# Shaping a minibinder against NAD(P)H-dependent oxidoreductase

The target is NAD(P)H-dependent oxidoreductase: MHALIVVAHHHPRSLTHALAAHIAEGVVRAGHSAETTDLAAEGFEPRFGLADHAVHRGQASPPADVLAEQARIDRADTLVLVYPIYWWSMPALLKGWIDRVFSNGWAFDYSIGGDLRKKLQRLRVVLVGVGGADADTFERHGYAGAMRTQIDHGIFDYCGARVVRSELLLESESADPAAHLEQARRIGAELFASARRPMPA

The starting binder is: MKNPFPSKEQRENGARIGKQFLKQGNKQEQLKKLSGSQLLDLYFAAQVAGKAKEFEKALAKDPKVLKRFLKEAKKYEKAQKKR

The two are predicted to dock like this:
């Protein structure tokens, strides 16, 4: 099995990068392959532009950078997203990657007056969000539920993909990083376990 | 280089992507903006489409692009020997 791990952090030695590396290690130790994409290091353009809008309208094929990203995902069995939680959501770099990559004609087929056709039923998704706030703050304000609605359901379920695991690694600046790194390794080790239950819709 | 698409469905998807790229009129401008890893990903998409030579021809038009591609291809082949 093959995992694509996408890391979205501006600092190359961030905890986010270390977590992604530990997930990859867990995947490889379990006898599978992993590939890591560092969106910041590659300078991926997150801004949705006129070329992307033409793709959305069914008027053009995607730009080459989007096609390259789609090819990476198309060869993976599981997509793992590792990111800092900014403003109770994904950072702009990752959200912009989704905006441009999960396009009409690849992630779904849509035309005016037609039914939407989901296209990513083959794809499994794992979300690993890293945040400084504690679990009580997320529960008290409903942020975890809002993220599940907007991200797990609104992006991935909408395209037919299945979020099989959604992790919030909280208290990231006050907790011992070794615990989060160990959890990341376990996530990787378990990524392709045969007893894995699908996430409820 | 062995293509990284393990199933028939994934190879068919890759082939469609490869063809979508190779039909574009501004390929050279777009290739200049890609990372070595992205170049290699499009190469594999073109390869499963049976169009690897057409992609190689596009790479050869810009020595800087070709250099980035070859560096990444070398990394990929080294990693394949460890598997």
């Amino acid at each position: 099995m093959h995992a694509l791990i996408v890391v979205a952090h501006h600092h190359p030695r961030s905890l986010t990068h270390a977590l992604a590396a530990h997930i990859a290690e867990g995947v490889v130790r379990a006898g599978h392959s992993a590939e890591t994409t560092d969106l910041a290091a590659e300078g991926f353009e997150p801004r949705f532009g006129l070329a992307d809008h033409a793709v959305h309208r069914g008027q053009a094929s995607p730009p080459a950078d989007v096609l390259a990203e789609q090819a990476r995902i198309d060869r993976a069995d599981t997509l793992v997203l590792v990111y800092p939680i900014y403003w109770w959501s994904m950072p702009a770099l990752l959200k912009g990657w989704i905006d441009r990559v999960f396009s009409n004609g690849w992630a779904f087929d849509y035309s005016i007056g037609g039914d939407l056709r989901k296209k990513l039923q083959r794809l499994r998704v794992v979300l690993v969000g890293v945040g400084g706030a504690d679990a009580d703050t997320f529960e008290r304000h409903g942020y975890a539920g809002a993220m599940r609605t907007q991200i797990d359901h609104g992006i991935f379920d909408y395209c037919g993909a299945r979020v099989v695991r959604s992790e919030l690694l909280l208290e990231s600046e006050s907790a011992d990083p070794a615990a989060h790194l160990e959890q990341a390794r376990r996530i990787g080790a378990e990524l392709f376990a045969s007893a894995r239950r699908p996430m409820p819709a | 280089m062995k293509n990284p698409f393990p199933s028939k469905e994934q190879r068919e998807n890759g082939a469609r992507i490869g063809k979508q790229f190779l039909k574009q009129g501004n390929k050279q401008e777009q290739l200049k903006k890609l990372s070595g890893s992205q170049l290699l990903d499009l190469y594999f998409a073109a390869q499963v489409a049976g169009k690897a030579k057409e992609f190689e021809k596009a790479l050869a038009k810009d020595p800087k692009v070709l250099k980035r591609f070859l560096k990444e291809a070398k990394k990929y082949e080294k990693a394949q020997k460890k598997r």

Nothing here has been assayed: every structure and every effect on binding is a model's prediction.

## 1. Positions 17 and 21

Q: What happens when the binder's first helix takes Ile17 to Lys and Phe21 to Ile?

A: Predicted binding is much weaker. Ile17 lies against the target's Leu67, Gln70 and Ala71, and Phe21 against its Ala64, whereas the candidate cannot be placed reliably. A charge on this largely nonpolar patch is a plausible cause, though losing the ring may also matter.

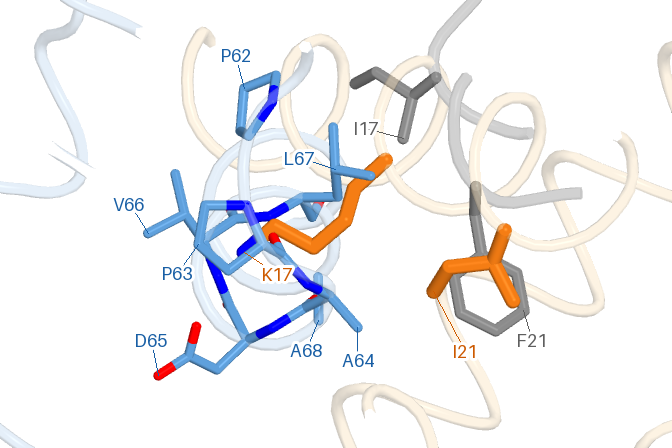
Ile17 to Lys and Phe21 to Ile are overlaid on the earlier pose near target Ala64 and Leu67, with old side chains gray, new ones orange and target residues blue. Each close-up shows one of several predicted models, with close polar atoms joined by dashes; the text goes by what most predictions agree on, which may be fewer bonds.

## 2. Positions 4 and 10

Q: How about Pro4 to Glu with Gln10 to Arg?

A: This candidate is far less likely to bind, by the model. In the parent sequence, loop residue Pro4 touches target Arg75, while Gln10 hydrogen-bonds to the target's Asp74 backbone and rests against its Arg122. No dependable complex emerges afterward, perhaps partly because the new arginine repels Arg122.

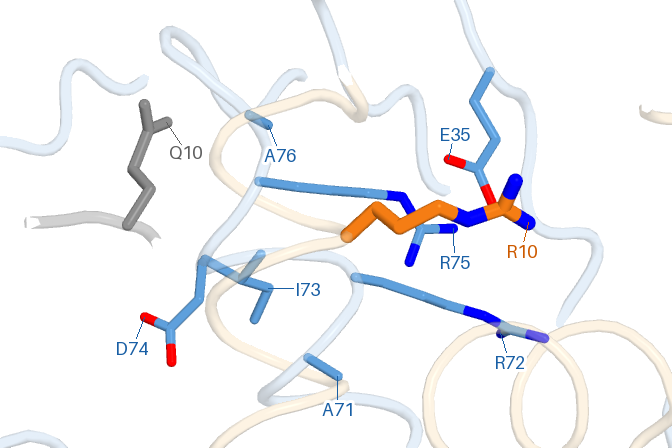
Gln10 to Arg is overlaid on the earlier pose near target Asp74 and Arg75.

## 3. Positions 4, 13 and 35

Q: What follows from Pro4 to Phe, Asn13 to Arg and Ser35 to Thr?

A: Predicted binding falls sharply. The original residues meet target Arg75, Asp74 and Glu42, respectively. All the replacements are larger, but with the candidate's placement uncertain, the contacts cannot tell us which is responsible.

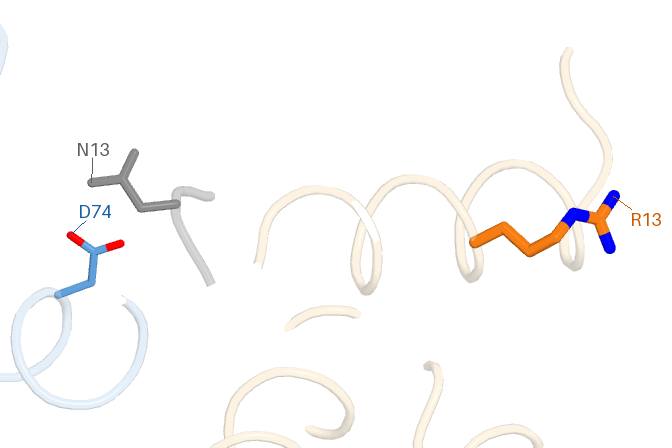
Asn13 to Arg is overlaid on the earlier pose beside target Asp74.

## 4. Positions 10, 24 and 83

Q: Suppose we combine Gln10 to Phe, Gln24 to Arg and Arg83 to Gln?

A: Modelled binding is far weaker, with no settled arrangement. Gln10 and Gln24 originally hydrogen-bond to the target backbone at Asp74 and Pro62, while the binder's terminal Arg83 only grazes target Ser33. A phenyl ring cannot bond as an amide does, which may explain part of the loss.

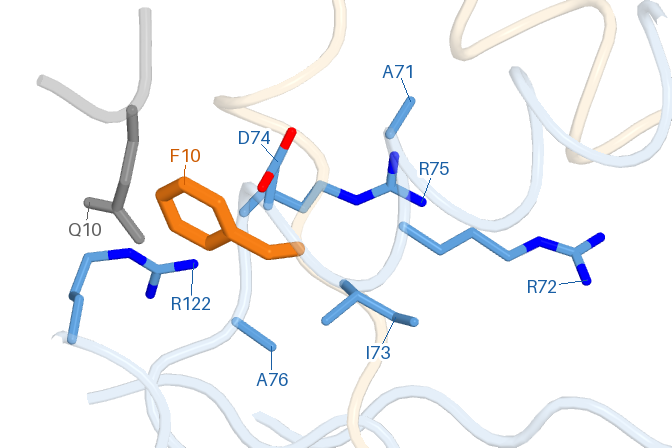
Gln10 to Phe is overlaid on the earlier pose near target Asp74 and Arg122.

## 5. Position 35

Q: What does Ser35 to Thr do alone?

A: It makes binding much less likely, by the model. Ser35 sits in the loop before the binder's third helix, against target Glu42, and with threonine the binder has no clear docking position. The hydroxyl remains, so the added methyl may crowd the site or alter the loop.

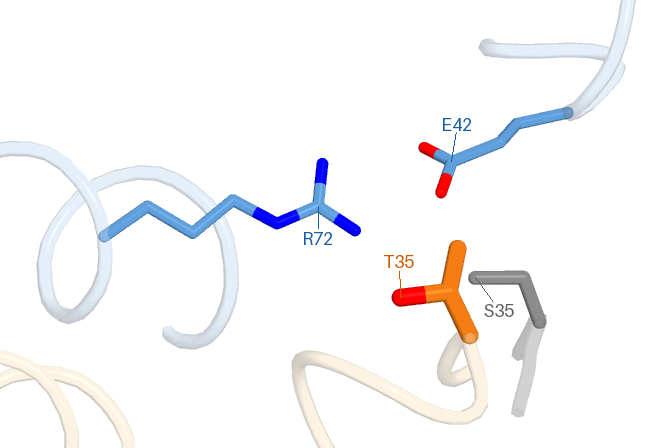
Ser35 to Thr is overlaid on the earlier pose near target Glu42 and Arg72.

## 6. Position 4

Q: And Pro4 to Phe alone?

A: Predicted binding is again much weaker. Proline leans on target Arg75, but the phenylalanine candidate yields no trustworthy complex to compare, so the contacts leave the loss unexplained. The starting binder is still the parent sequence.

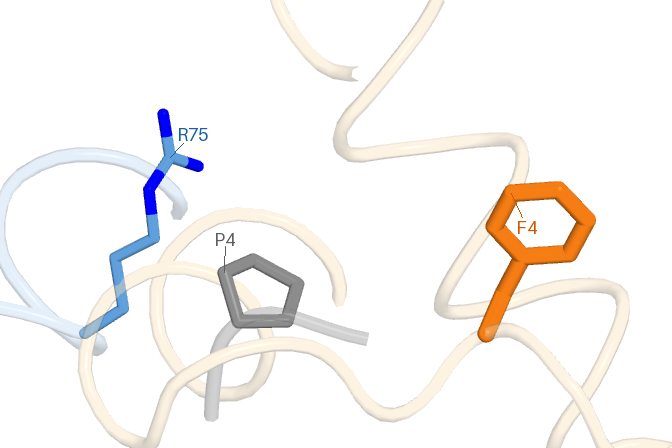
Pro4 to Phe is overlaid on the earlier pose beside target Arg75.

## 7. Position 44

Q: What do you expect from Phe44 to Leu, in the binder's third helix?

A: Predicted binding is stronger. Phenylalanine has no lasting contact with the target, whereas leucine settles against its Arg75. Arginine has a hydrocarbon stem beneath its charged tip, and a smaller, more flexible nonpolar side chain may fit beside it more easily than a ring. Leu44 joins the parent sequence.

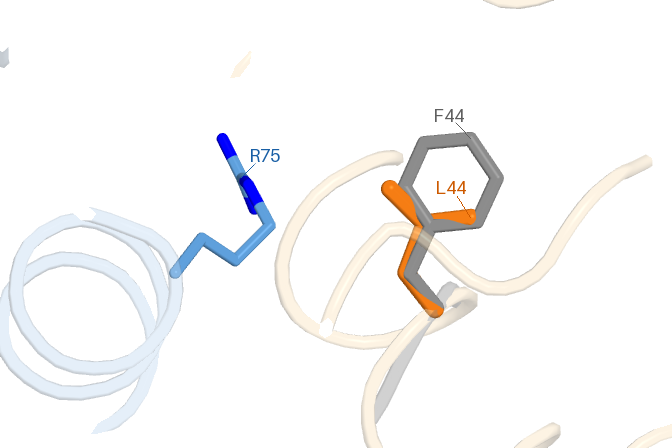
Phe44 to Leu is shown with target Arg75.

## 8. Positions 17 and 20

Q: How does this parent respond to Ile17 to Val and Gln20 to Glu?

A: Binding is predicted to be much weaker. Val17 keeps target Leu67 but no longer reaches Gln70 or Ala71. Glu20 also stays on Leu67 and trades packing against target Ser61 for a hydrogen bond. Elsewhere, binder Glu9 gains a salt bridge to target Arg122, and binder Gln38 loses its hydrogen bond to target Glu69. The new polar contacts apparently cannot repay the losses.

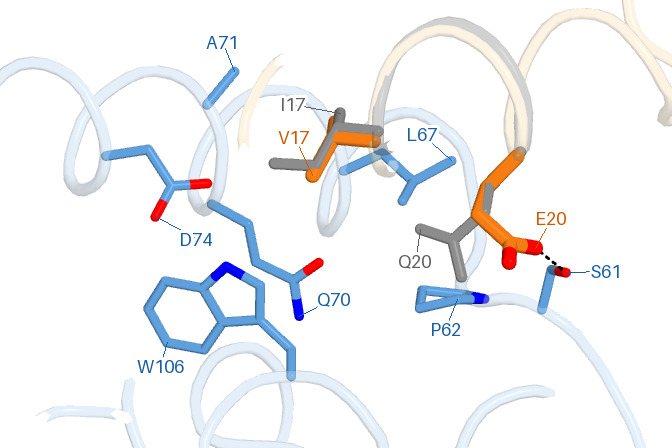
Ile17 to Val and Gln20 to Glu appear with target Ser61, Leu67, Gln70 and Ala71.

## 9. Position 4

Q: With Leu44 present, what does Pro4 to Phe do?

A: The candidate is far less likely to bind, by the model. Proline's contact with target Arg75 again gives way to an uncertain complex. Leu44 touches that same arginine, yet is not enough to accommodate the substitution.

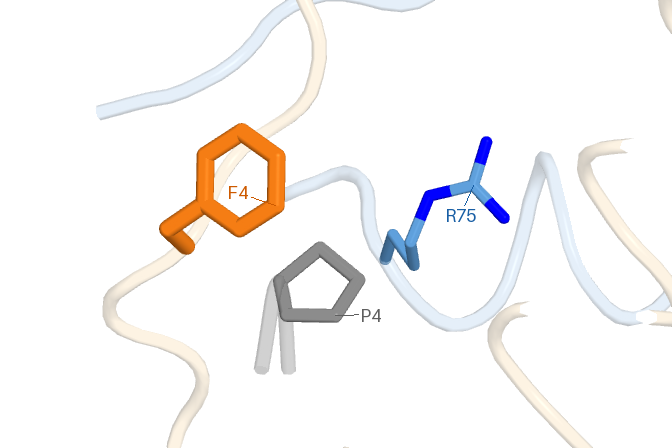
Pro4 to Phe is shown beside target Arg75.

## 10. Position 9

Q: What about Glu9 to Leu, in the first helix?

A: Predicted binding is essentially unchanged. Glu9 rests against target Arg122, while leucine makes no consistent contact, suggesting that this interaction contributes little. The parent sequence keeps Glu9.

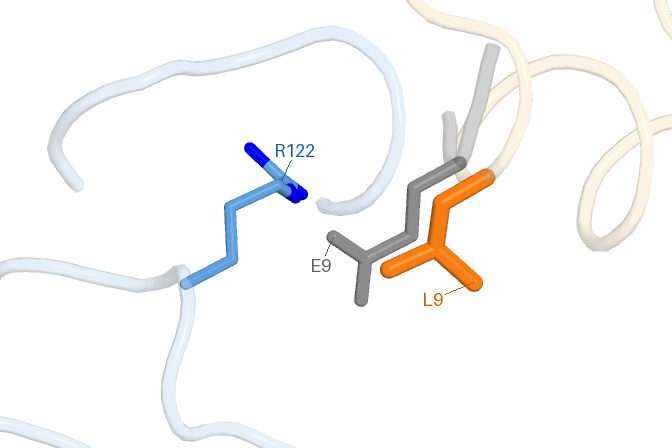
Glu9 to Leu appears with target Arg122.

## 11. Positions 4, 13 and 35

Q: How do Pro4 to Phe, Asn13 to Arg and Ser35 to Thr fare alongside Leu44?

A: Modelled binding drops steeply, and the candidate has no reliable placement. In the parent, Pro4 meets target Arg75, Asn13 meets target Asp74, and Ser35 brushes target Glu42 and Arg72. Phe4 and Thr35 have each been harmful alone, so we learn little about Arg13.

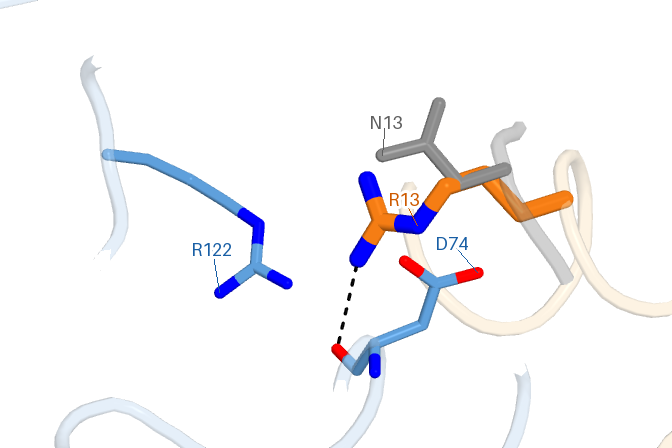
Asn13 to Arg is shown with target Asp74 and Arg122.

## 12. Position 42

Q: What happens with Leu42 to Phe, in the third helix?

A: Predicted binding is far weaker. Leucine nestles against target Ala64, Leu67 and Ala68, while phenylalanine leaves the model without a convincing complex. Both are hydrophobic, so shape is the likely issue: alanines let helices approach closely, and a ring may hold them apart.

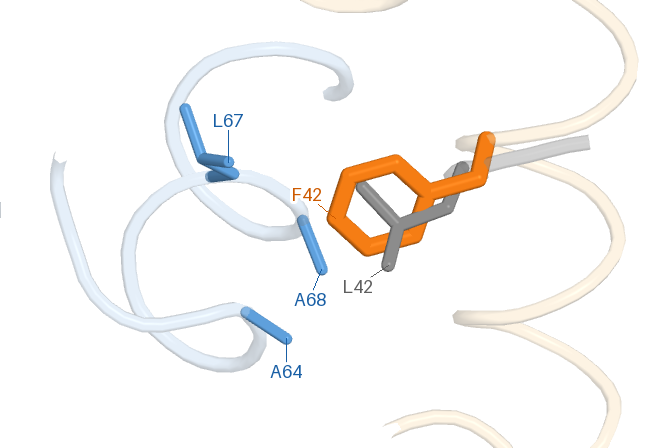
Leu42 to Phe appears with target Ala64, Leu67 and Ala68.

## 13. Positions 10 and 24

Q: What if we make both Gln10 to Ser and Gln24 to Ser?

A: Binding becomes much less likely, by the model. In the parent, Gln10 hydrogen-bonds to the target backbone at Asp74 and Ala76, and Gln24 does so at Pro62. The candidate's position is unresolved. Serine is polar too, but may be too short to span these gaps.

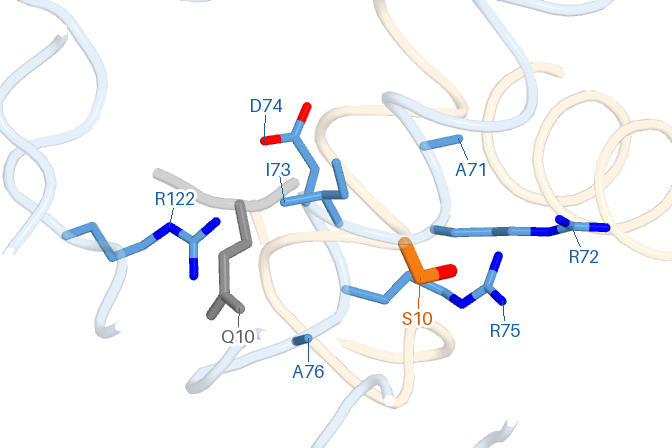
Gln10 to Ser is overlaid on the earlier pose near target Asp74, Ala76 and Arg122.

## 14. Positions 9, 24 and 83

Q: Where do Glu9 to Lys, Gln24 to Tyr and Arg83 to Met lead?

A: To much weaker predicted binding. Tyr24 preserves the hydrogen bond to the target's Pro62 backbone and adds packing against its Ser61 and Leu67. However, Lys9 lets go of target Arg122, Met83 loses a faint touch on target Ser33, and binder Leu42 comes off target Ala64. That last change suggests a shifted interface, though no single substitution can be blamed.

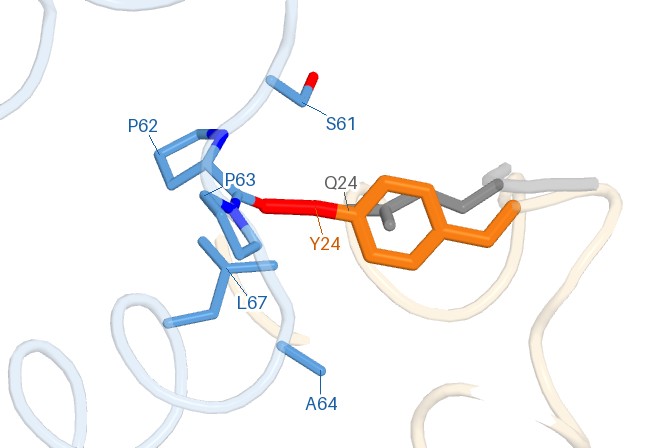
Gln24 to Tyr is shown with target Ser61, Pro62 and Leu67.

## 15. Positions 17 and 24

Q: How about Ile17 to Val paired with Gln24 to Arg?

A: The model predicts far weaker binding. Ile17's fit against target Leu67, Gln70 and Ala71 and Gln24's bond to target Pro62 give way to a poorly defined complex. Both substitutions have appeared in other weakened candidates, but neither alone, so either could be responsible.

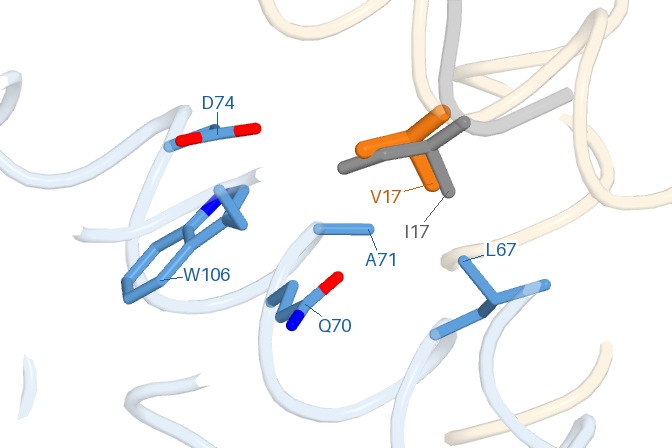
Ile17 to Val appears with target Leu67, Gln70 and Ala71.

## 16. Position 24

Q: What does Gln24 to Thr do by itself?

A: Predicted binding weakens greatly. Glutamine reaches from a binder loop to the target's Pro62 backbone, whereas the threonine candidate cannot be docked with any certainty. A short, branched side chain may lack the reach this position needs.

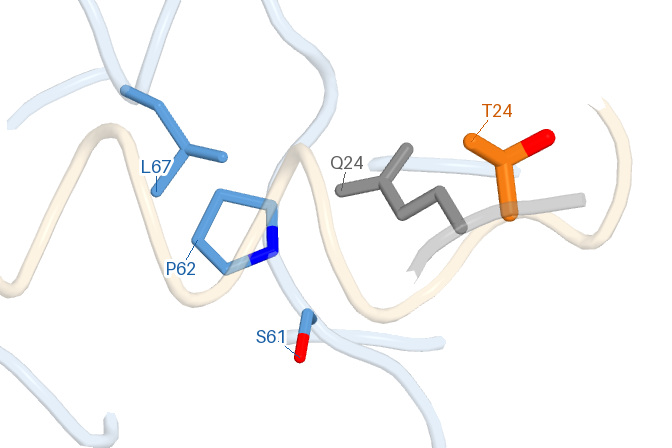
Gln24 to Thr is overlaid on the earlier pose near target Ser61, Pro62 and Leu67.

## 17. Positions 4 and 41

Q: What comes of Pro4 to Phe together with Asp41 to Ser?

A: This candidate is more likely to bind, by the model. Asp41, in the third helix, forms salt bridges with target Arg72 and Arg75 but lies near the target's negative Glu35. Ser41 stays against target Ala68 and hydrogen-bonds to that residue's backbone and to Arg75. Phe4 only skims Arg75, where proline packed.

Elsewhere, binder Ser35 gains a hydrogen bond to target Glu42, binder Glu9 leaves target Arg122, and binder Arg16 is no longer close to the like-charged target Lys119.

Only Ser41 separates this from candidate 9, so it earns the credit when Phe4 is present, perhaps by relieving repulsion from Glu35 while keeping polar contacts. Both substitutions enter the parent sequence.

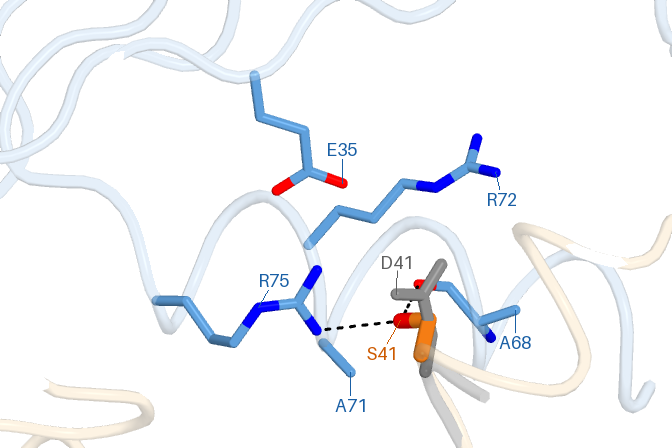
Asp41 to Ser is shown with target Glu35, Ala68, Arg72 and Arg75.

## 18. Positions 6, 13 and 24

Q: What do you expect from Pro6 to Lys, Asn13 to Arg and Gln24 to Met?

A: Predicted binding strengthens. Where Asn13 simply touches target Asp74, Arg13 adds a salt bridge to it and hydrogen bonds to the target backbone at Trp106 and Lys119. Met24 gives up the bond to target Pro62 and lies against Pro63 and Ala64, a surface that plausibly suits a long, flexible, nonpolar side chain.

In the binder's opening loop, Lys6 loses proline's slight contact with target Arg75, and Phe4 now reaches target His2 and Ser33. Binder Glu9 returns to target Arg122. The credit cannot be divided among the substitutions, and all three are carried forward.

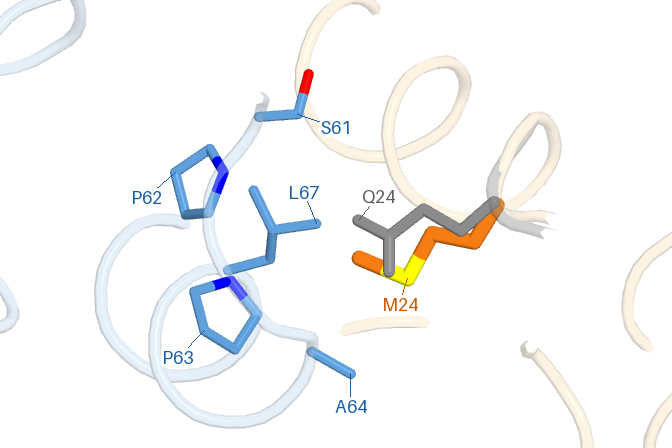
Gln24 to Met appears with target Pro62, Pro63 and Ala64.

## What the target asks of a binder

Candidate 18 is the best overall, with far stronger predicted binding than the start: MKNFFKSKEQRERGARIGKQFLKMGNKQEQLKKLSGSQLLSLYLAAQVAGKAKEFEKALAKDPKVLKRFLKEAKKYEKAQKKR

It carries Pro4 to Phe, Pro6 to Lys, Asn13 to Arg, Gln24 to Met, Asp41 to Ser and Phe44 to Leu.

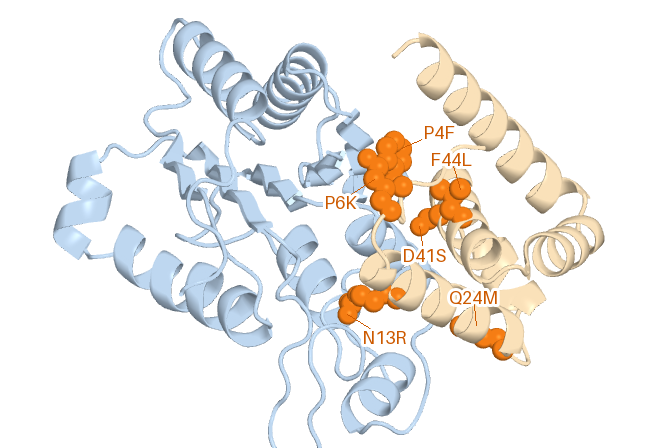
The whole final complex has the target in pale blue and the binder in pale orange, with side chains that differ from the start as orange spheres.

The predictions favor closely fitted nonpolar side chains over the target helix bearing Ala64, Leu67, Ala68 and Ala71. The binder's Phe5, Ile17, Phe21, Leu34 and Leu42 cover it, with Leu44 against target Arg75. At binder positions 42 and 44, leucine is preferred to phenylalanine.

Around that patch, they favor reach in some places and compactness in others. Binder Gln10 and Arg13 extend to target Asp74, and position 24 suits a long, flexible glutamine or methionine. Small serines at 35 and 41 serve the charged surface of target Glu42, Arg72 and Arg75.

The predictions argue against threonine at binder position 24 or 35, and against Phe4 without Ser41. Less certainly, since the evidence comes from combined substitutions, they discourage shortening or charging Ile17 and replacing Gln10.